The target is an alpha/beta fold hydrolase from Micromonospora.

Target sequence: MNPTVVLVHGAYTDATCWHRVISRLCRSGHRAIVVANPLGDLSGYAAHLSSVLASIDGPIVLAGHSCGGVVATDAATEHDNVKALVYVAAIAPDKGESVPAWRLIPSWFIYSQRDPVIPVEVSRFMADRAGAQESVELPGASHALPAAQPQAVADIILRAATAV

Starting binder: SPNKLTIPYKDERTLERIERKAERAGFRLVGVEKEENLEYFFQNRRGEIVVLEIDGDKLEIYNADLMEDILKQ

All structures here are computer models, and every effect on binding is predicted from them rather than measured.

Round 1. What does E35->G, in a loop of the binder, do to the starting design?

Result: The mutation is expected to reduce affinity, so the starting design remains the reference, the best design so far. Binder E35 lies against target R20 and forms salt bridges with target R20 and R24. Glycine keeps no steady contact, and losing a negative charge beside these arginines is the likely cost.

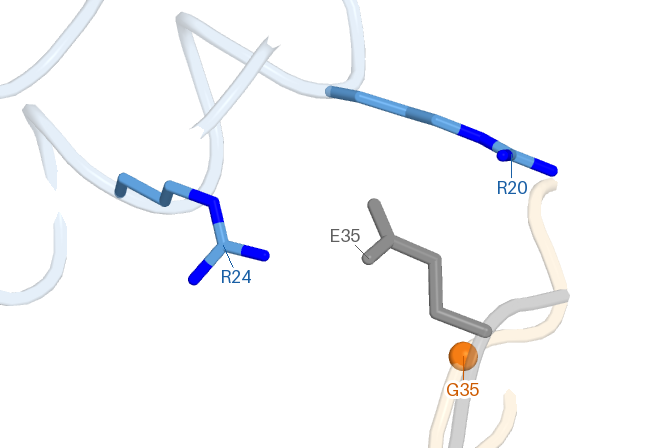
E35->G near target R20 and R24, with the old side chain in gray, the new one in orange and target residues in blue. Throughout, dashed lines are the polar contacts of just the one model drawn; only those that persist from model to model count as bonds in the text.

Round 2. How does the binder respond to E33->W + E39->Y + Y62->S, on strands 2, 3 and 5?

Result: It is a far poorer predicted binder. In the reference, binder E33 pairs with target R20, E39 with target R27, and Y62 rests on target C26 and R27. The variant cannot be placed reliably, so its contacts are unknown. Removing acids and an aromatic contact from this arginine-rich surface may explain the loss.

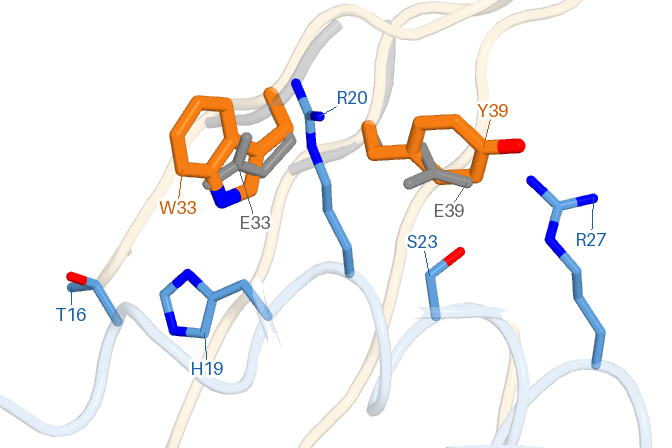
E33->W + E39->Y laid onto the reference pose, with target T16, H19, R20, S23 and R27.

Round 3. What comes of F41->W + R46->E, on strand 3 and in a loop?

Result: The pair is expected to hurt binding greatly. Binder F41 sits against H19, I22 and S23 of a target helix, while R46 only grazes target I33, V52 and S55. No dependable pose emerges for the variant. Tryptophan may be too large for the site, but the charge reversal could also contribute.

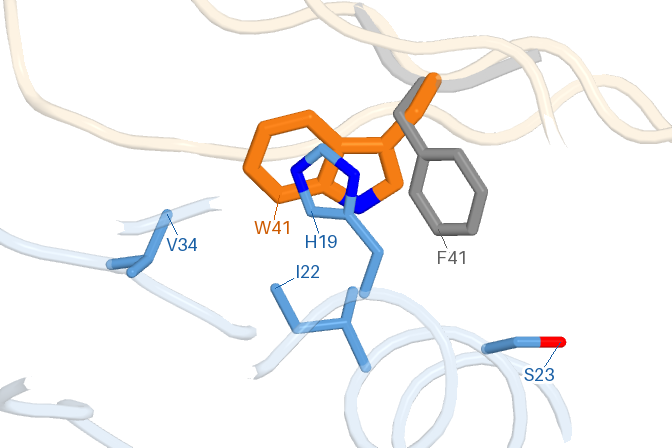
F41->W laid onto the reference pose, with target H19, I22, S23 and V34.

Round 4. What about E35->A + Y62->H, in a loop and on strand 5?

Result: This is expected to be a much weaker binder, and its placement is uncertain. Alanine cannot keep the salt bridges to target R20 and R24, and histidine offers target C26 and R27 a smaller, more polar ring. Round 1 suggests that the missing acid accounts for part of the loss.

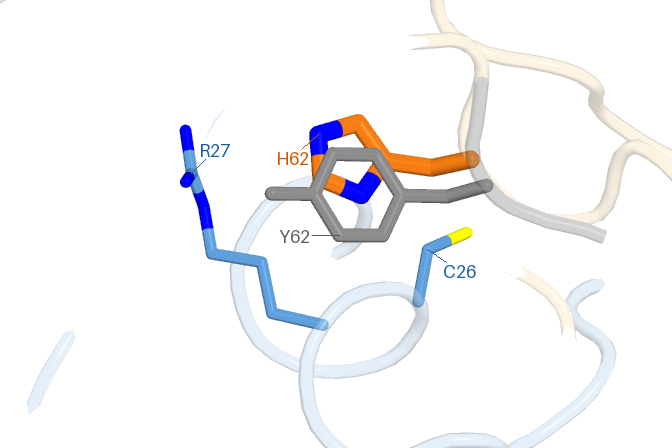
Y62->H beside target C26 and R27.

Round 5. What is the effect of V30->T, on strand 2?

Result: It is expected to enhance affinity, and the variant becomes the reference. Valine only brushes target T16 and H19. Threonine is similar in size but carries a hydroxyl, and it forms a hydrogen bond to target H19. That bond probably explains the gain, which comes even though binder I49 loses its backbone hydrogen bond with target A32.

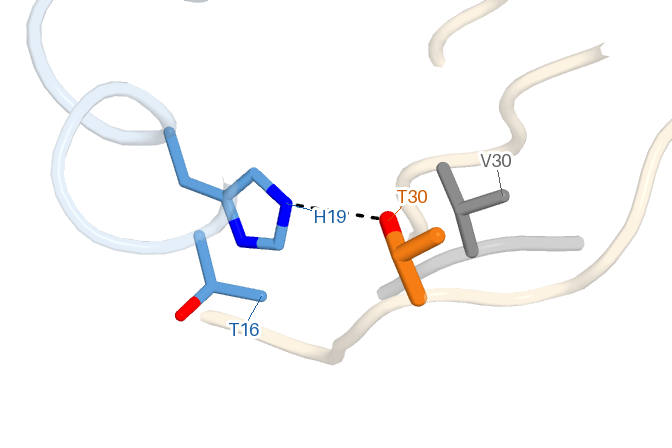
V30->T beside target T16 and H19.

Round 6. How does E39->Y + I49->N fare, on strands 3 and 4?

Result: The variant is a better predicted binder, and both mutations are carried forward. Binder E39 has a hydrogen bond to target S23 and a salt bridge to target R27; tyrosine lies against both and hydrogen-bonds to the arginine. Binder E36 now pairs with target R27, perhaps replacing the lost charge, while E35 gives up its salt bridge to target R20.

At binder position 49, asparagine keeps isoleucine's contact with target I22, loses that with target V34, and hydrogen-bonds to the backbone of target A32. An amide is well suited to an exposed strand edge, but either mutation could supply the gain.

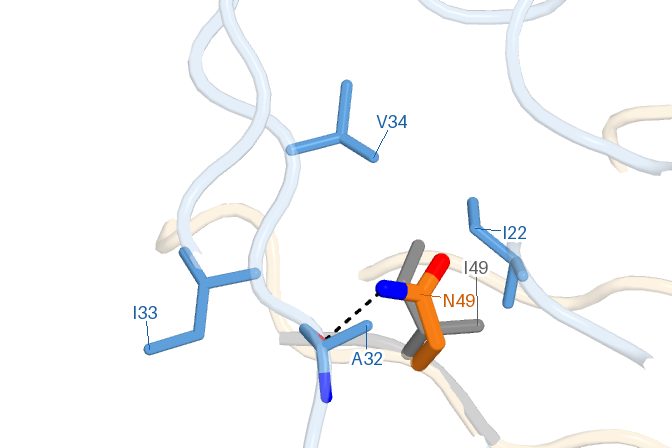
I49->N with target I22, A32, I33 and V34.

Round 7. What follows from P2->I + L66->R, near the binder's N-terminus and on helix 2?

Result: Together they are predicted to be very harmful. Isoleucine keeps proline's contact with target G29 and also reaches target C26. Arginine still touches target R31, as leucine does, but brings a like charge close to it, and binder N63 loses its hydrogen bond to that residue. Repulsion is a plausible cause, though it is not tested alone.

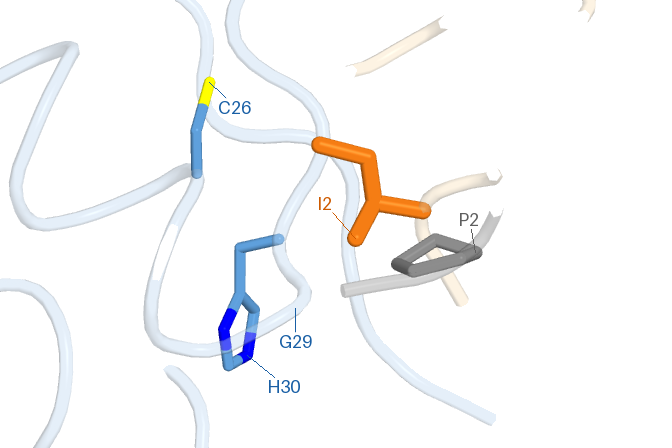
P2->I near target C26, G29 and H30.

Round 8. What happens when strand 4 takes G47->I + E53->Y?

Result: The mutations are expected to reduce affinity sharply. Binder G47 shares a backbone hydrogen bond with target V34, whereas isoleucine touches target H48 instead. The binder shifts, and its E35 loses hold of target R20 and R24. Position 53 only skims target R27 either way, so disturbed strand pairing seems the likelier cause.

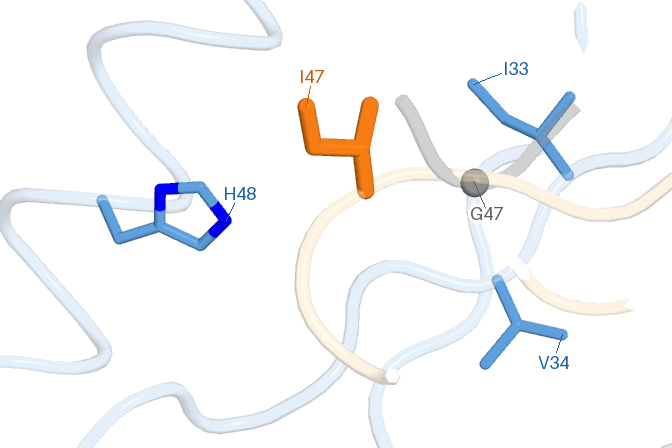
G47->I with target I33, V34 and H48.

Round 9. Where does F41->V + G47->S, on strands 3 and 4, leave the design?

Result: It is expected to be a far weaker binder. Serine still hydrogen-bonds to the backbone of target V34, but valine reaches only target S23, losing the ring's contacts with target H19 and I22. Binder T30 and E33 also lose contacts with target H19. Valine may simply be too short to cover this part of the helix.

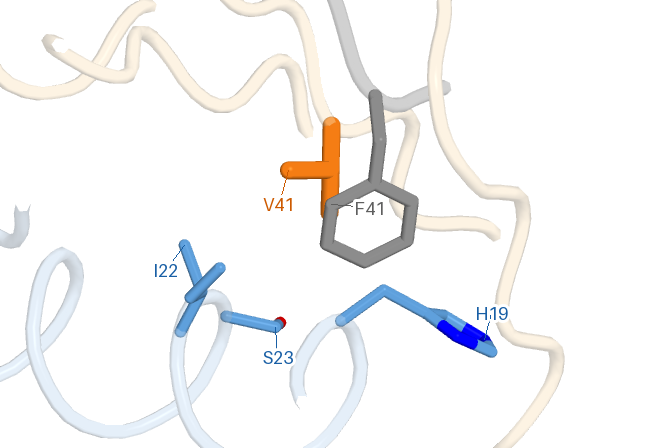
F41->V facing target H19, I22 and S23.

Round 10. How about P2->T + K34->L + F41->M, in a loop and on strands 2 and 3?

Result: A much poorer predicted binder emerges. Threonine loses proline's contact with target G29, and leucine loses lysine's faint touch on target R20. Methionine holds target H19 but not I22 or S23, and the pose shifts. A flexible chain may substitute poorly for a flat ring, although the other mutations could share the blame.

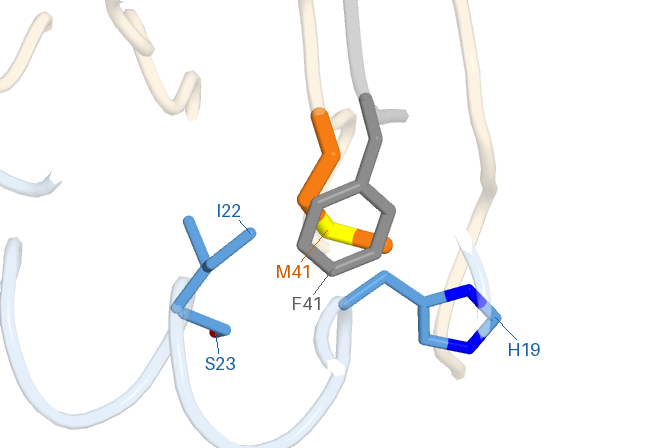
F41->M facing target H19, I22 and S23.

Round 11. What does N49->V + Y62->E + D65->E do, across strands 4 and 5 and helix 2?

Result: The set is predicted to be highly harmful, and the model finds no reliable pose. Valine lacks the amide that binder N49 offers target A32, and glutamate lacks the ring that Y62 lays on target C26 and R27. The longer acid at position 65 might still pair with target R31, but these effects cannot be separated.

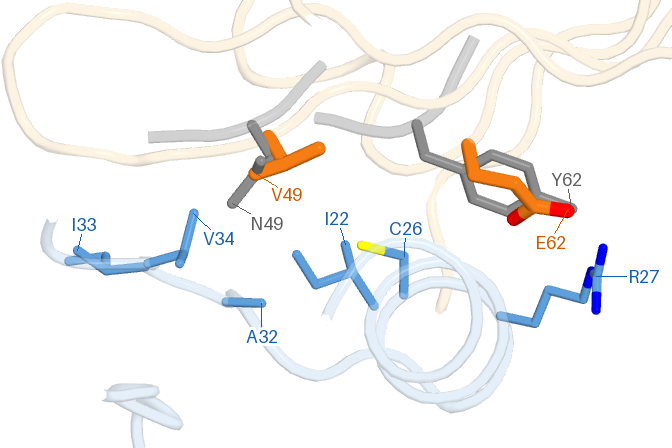
N49->V + Y62->E with target I22, C26, R27, A32, I33 and V34.

Round 12. What if strand 4 and helix 2 receive N49->I + D65->G + L66->P?

Result: This is expected to hurt binding severely. Isoleucine recovers its original contacts with target I22, V34 and the backbone of A32. Target R31, however, loses its salt bridge with binder D65, its contact with L66 and its hydrogen bond from N63. Glycine and proline make no steady contacts, and both tend to destabilize helices, which may add to the damage.

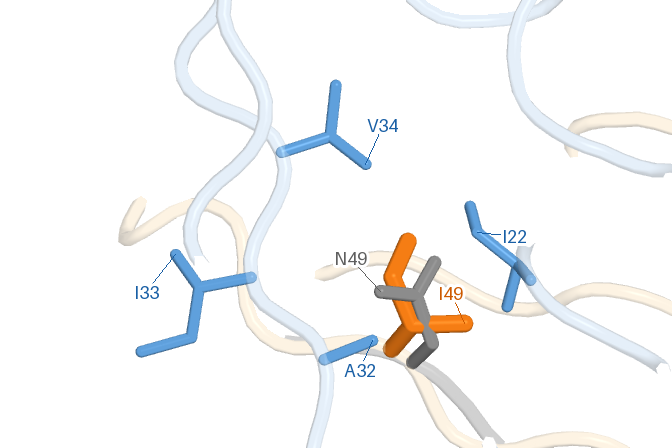
N49->I with target I22, A32, I33 and V34.

Round 13. How does the design take E33->P + E36->D + N63->H, on strand 2 and in loops?

Result: It is a far poorer predicted binder, with no trustworthy placement. In the reference, binder E33, E36 and N63 engage target R20, R27 and R31, respectively. Proline removes a charge and may distort the strand, aspartate has a shorter reach, and histidine changes the hydrogen-bonding geometry. Any of these could matter.

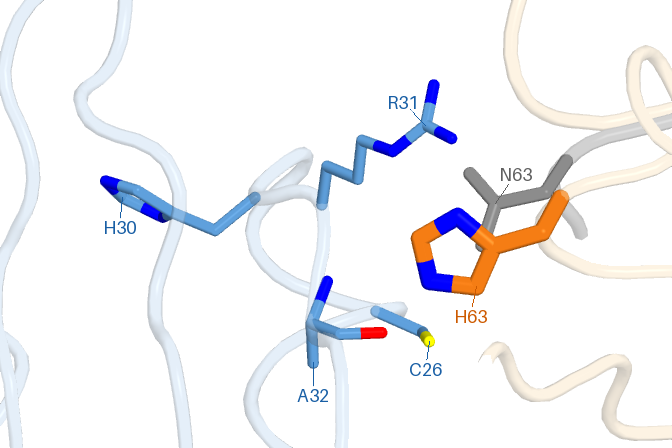
N63->H near target C26, H30, R31 and A32.

Round 14. What does L66->F, on helix 2, do by itself?

Result: It is expected to reduce affinity greatly. Like leucine, phenylalanine lies against target R31, but hydrogen bonds disappear between binder N63 and target R31 and between binder N49 and target A32. The larger, rigid ring may unsettle its neighbours, suggesting that shape matters here as well as hydrophobicity.

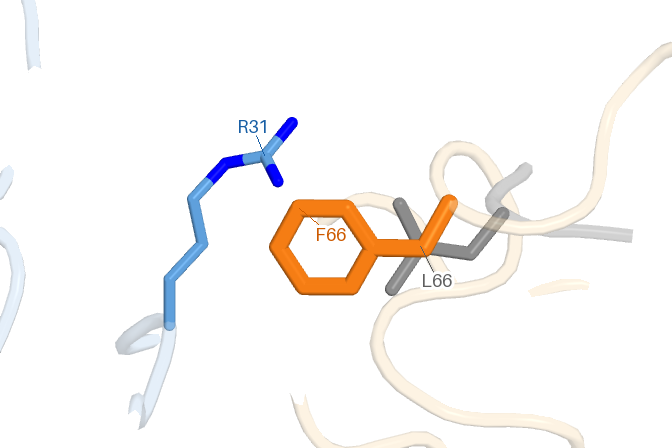
L66->F beside target R31.

Round 15. What comes of Q43->V + N63->M + M67->I, on strand 3, in a loop and on helix 2?

Result: The variant is expected to be a stronger binder and becomes the reference, keeping all three mutations. Methionine gives up asparagine's hydrogen bond to target R31 but nestles against target C26, G29, H30 and R31. Binder N49 gains backbone pairing with target A32, and binder V51 settles on target S23 and C26. Position 43 makes only glancing contact before and after, and position 67 no steady contact. Methionine's broader packing is therefore a reasonable, though unisolated, explanation.

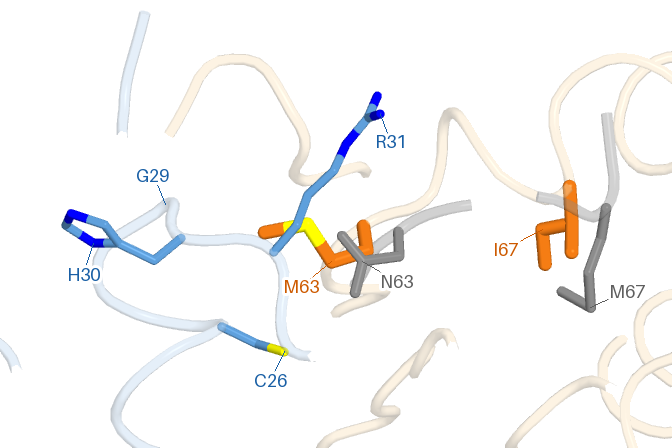
N63->M + M67->I with target C26, G29, H30 and R31.

Round 16. What is the effect of R13->G + K72->A, on helices 1 and 2?

Result: The pair is predicted to be harmless but brings no clear gain, so the reference stands. Neither position steadily contacts the target before or after, which fits the lack of change.

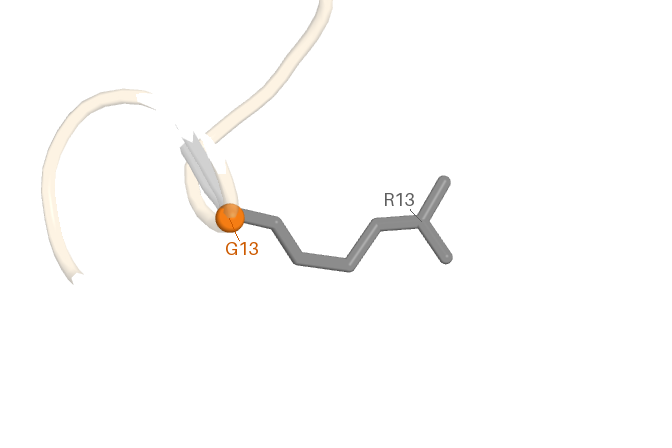
R13->G, with no target residue close enough to be drawn.

Round 17. How does A22->V + K34->Q + K58->E fare, on the binder's helix 1 and strands 2 and 5?

Result: The combination is expected to hurt binding. The backbone of binder K34 hydrogen-bonds to target R20, whereas glutamine hardly reaches it, and binder E33 no longer lies against that arginine. Binder positions 22 and 58 stay out of steady contact. A looser hold on target R20 may be responsible, though the contacts do not show why the backbone bond is lost.

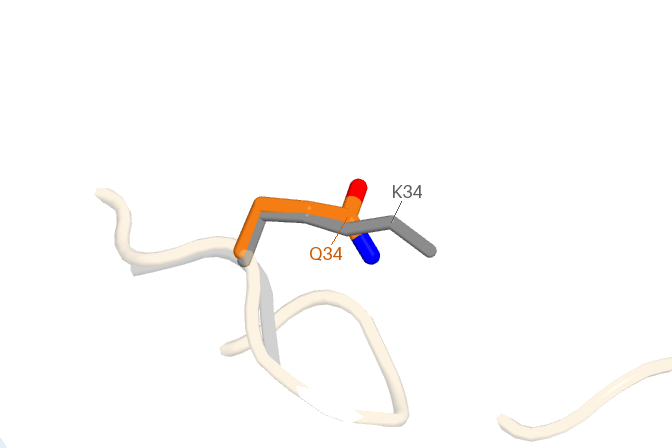
K34->Q, with no target residue near enough to appear.

Round 18. What happens with G31->Y + E35->Q + N-terminal and helical residues unchanged + M63->Y, on the binder's strand 2 and in loops?

Result: This is expected to be a much weaker binder. Binder Y31 turns a faint touch on target H19 into packing, but E33 loses its contacts with that histidine. Binder Q35 hydrogen-bonds to target S23 in place of the acid's contacts with target R20 and R24. Binder Y63 adds a hydrogen bond to the backbone of target H30 but leaves target G29. The new contacts apparently fail to repay the old, and round 1 points to the lost acid as one contributor.

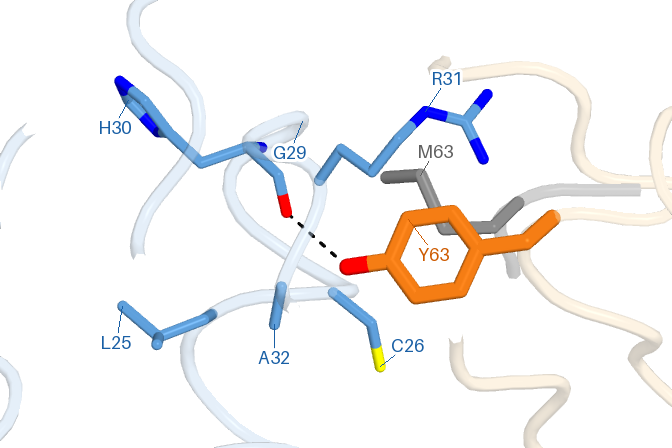
M63->Y with target L25, C26, G29, H30, R31 and A32.

The best design overall is the reference from round 15, a far better predicted binder than the start. It carries V30->T + E39->Y + Q43->V + I49->N + N63->M + M67->I.

Final binder: SPNKLTIPYKDERTLERIERKAERAGFRLTGVEKEENLYYFFVNRRGENVVLEIDGDKLEIYMADLIEDILKQ

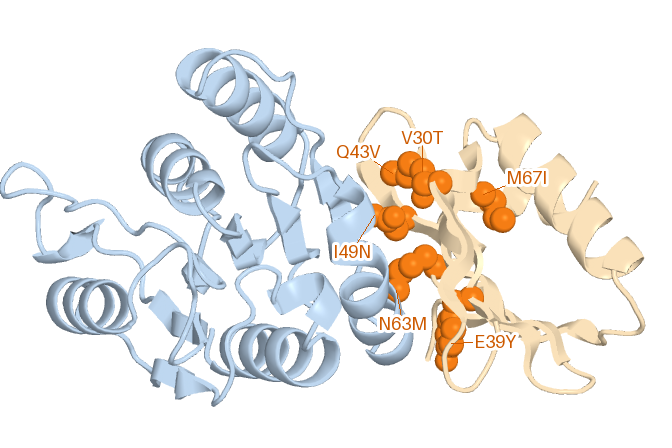
The final complex, with the target in pale blue, the binder in pale orange and side chains that differ from the start as orange spheres.

Along the target's arginine-rich helix, the predictions favor acids at binder positions 33, 35 and 36, facing target R20, R24 and R27, and a small hydroxyl-bearing residue at 30 for target H19. Of these, E35 and T30 have support from single mutations. Aromatic rings cover the same helix: binder F41 on target H19, I22 and S23, and binder Y39 and Y62 around target R27.

Along the target's strand, the predictions favor glycine at binder position 47 and asparagine at 49, bonding to the backbone of target V34 and A32. Around target R31, they favor a flexible hydrophobic methionine at 63, an acid at 65 and leucine at 66. Most of these preferences, like the aromatic ones, are inferred from combined mutations.

The predictions argue against removing the acid at 35 or putting a bulky ring at 66. Less directly, they discourage replacing binder E33, F41, G47 or Y62, placing a positive charge beside target R31, and putting glycine and proline where the binder's helix 2 meets the target.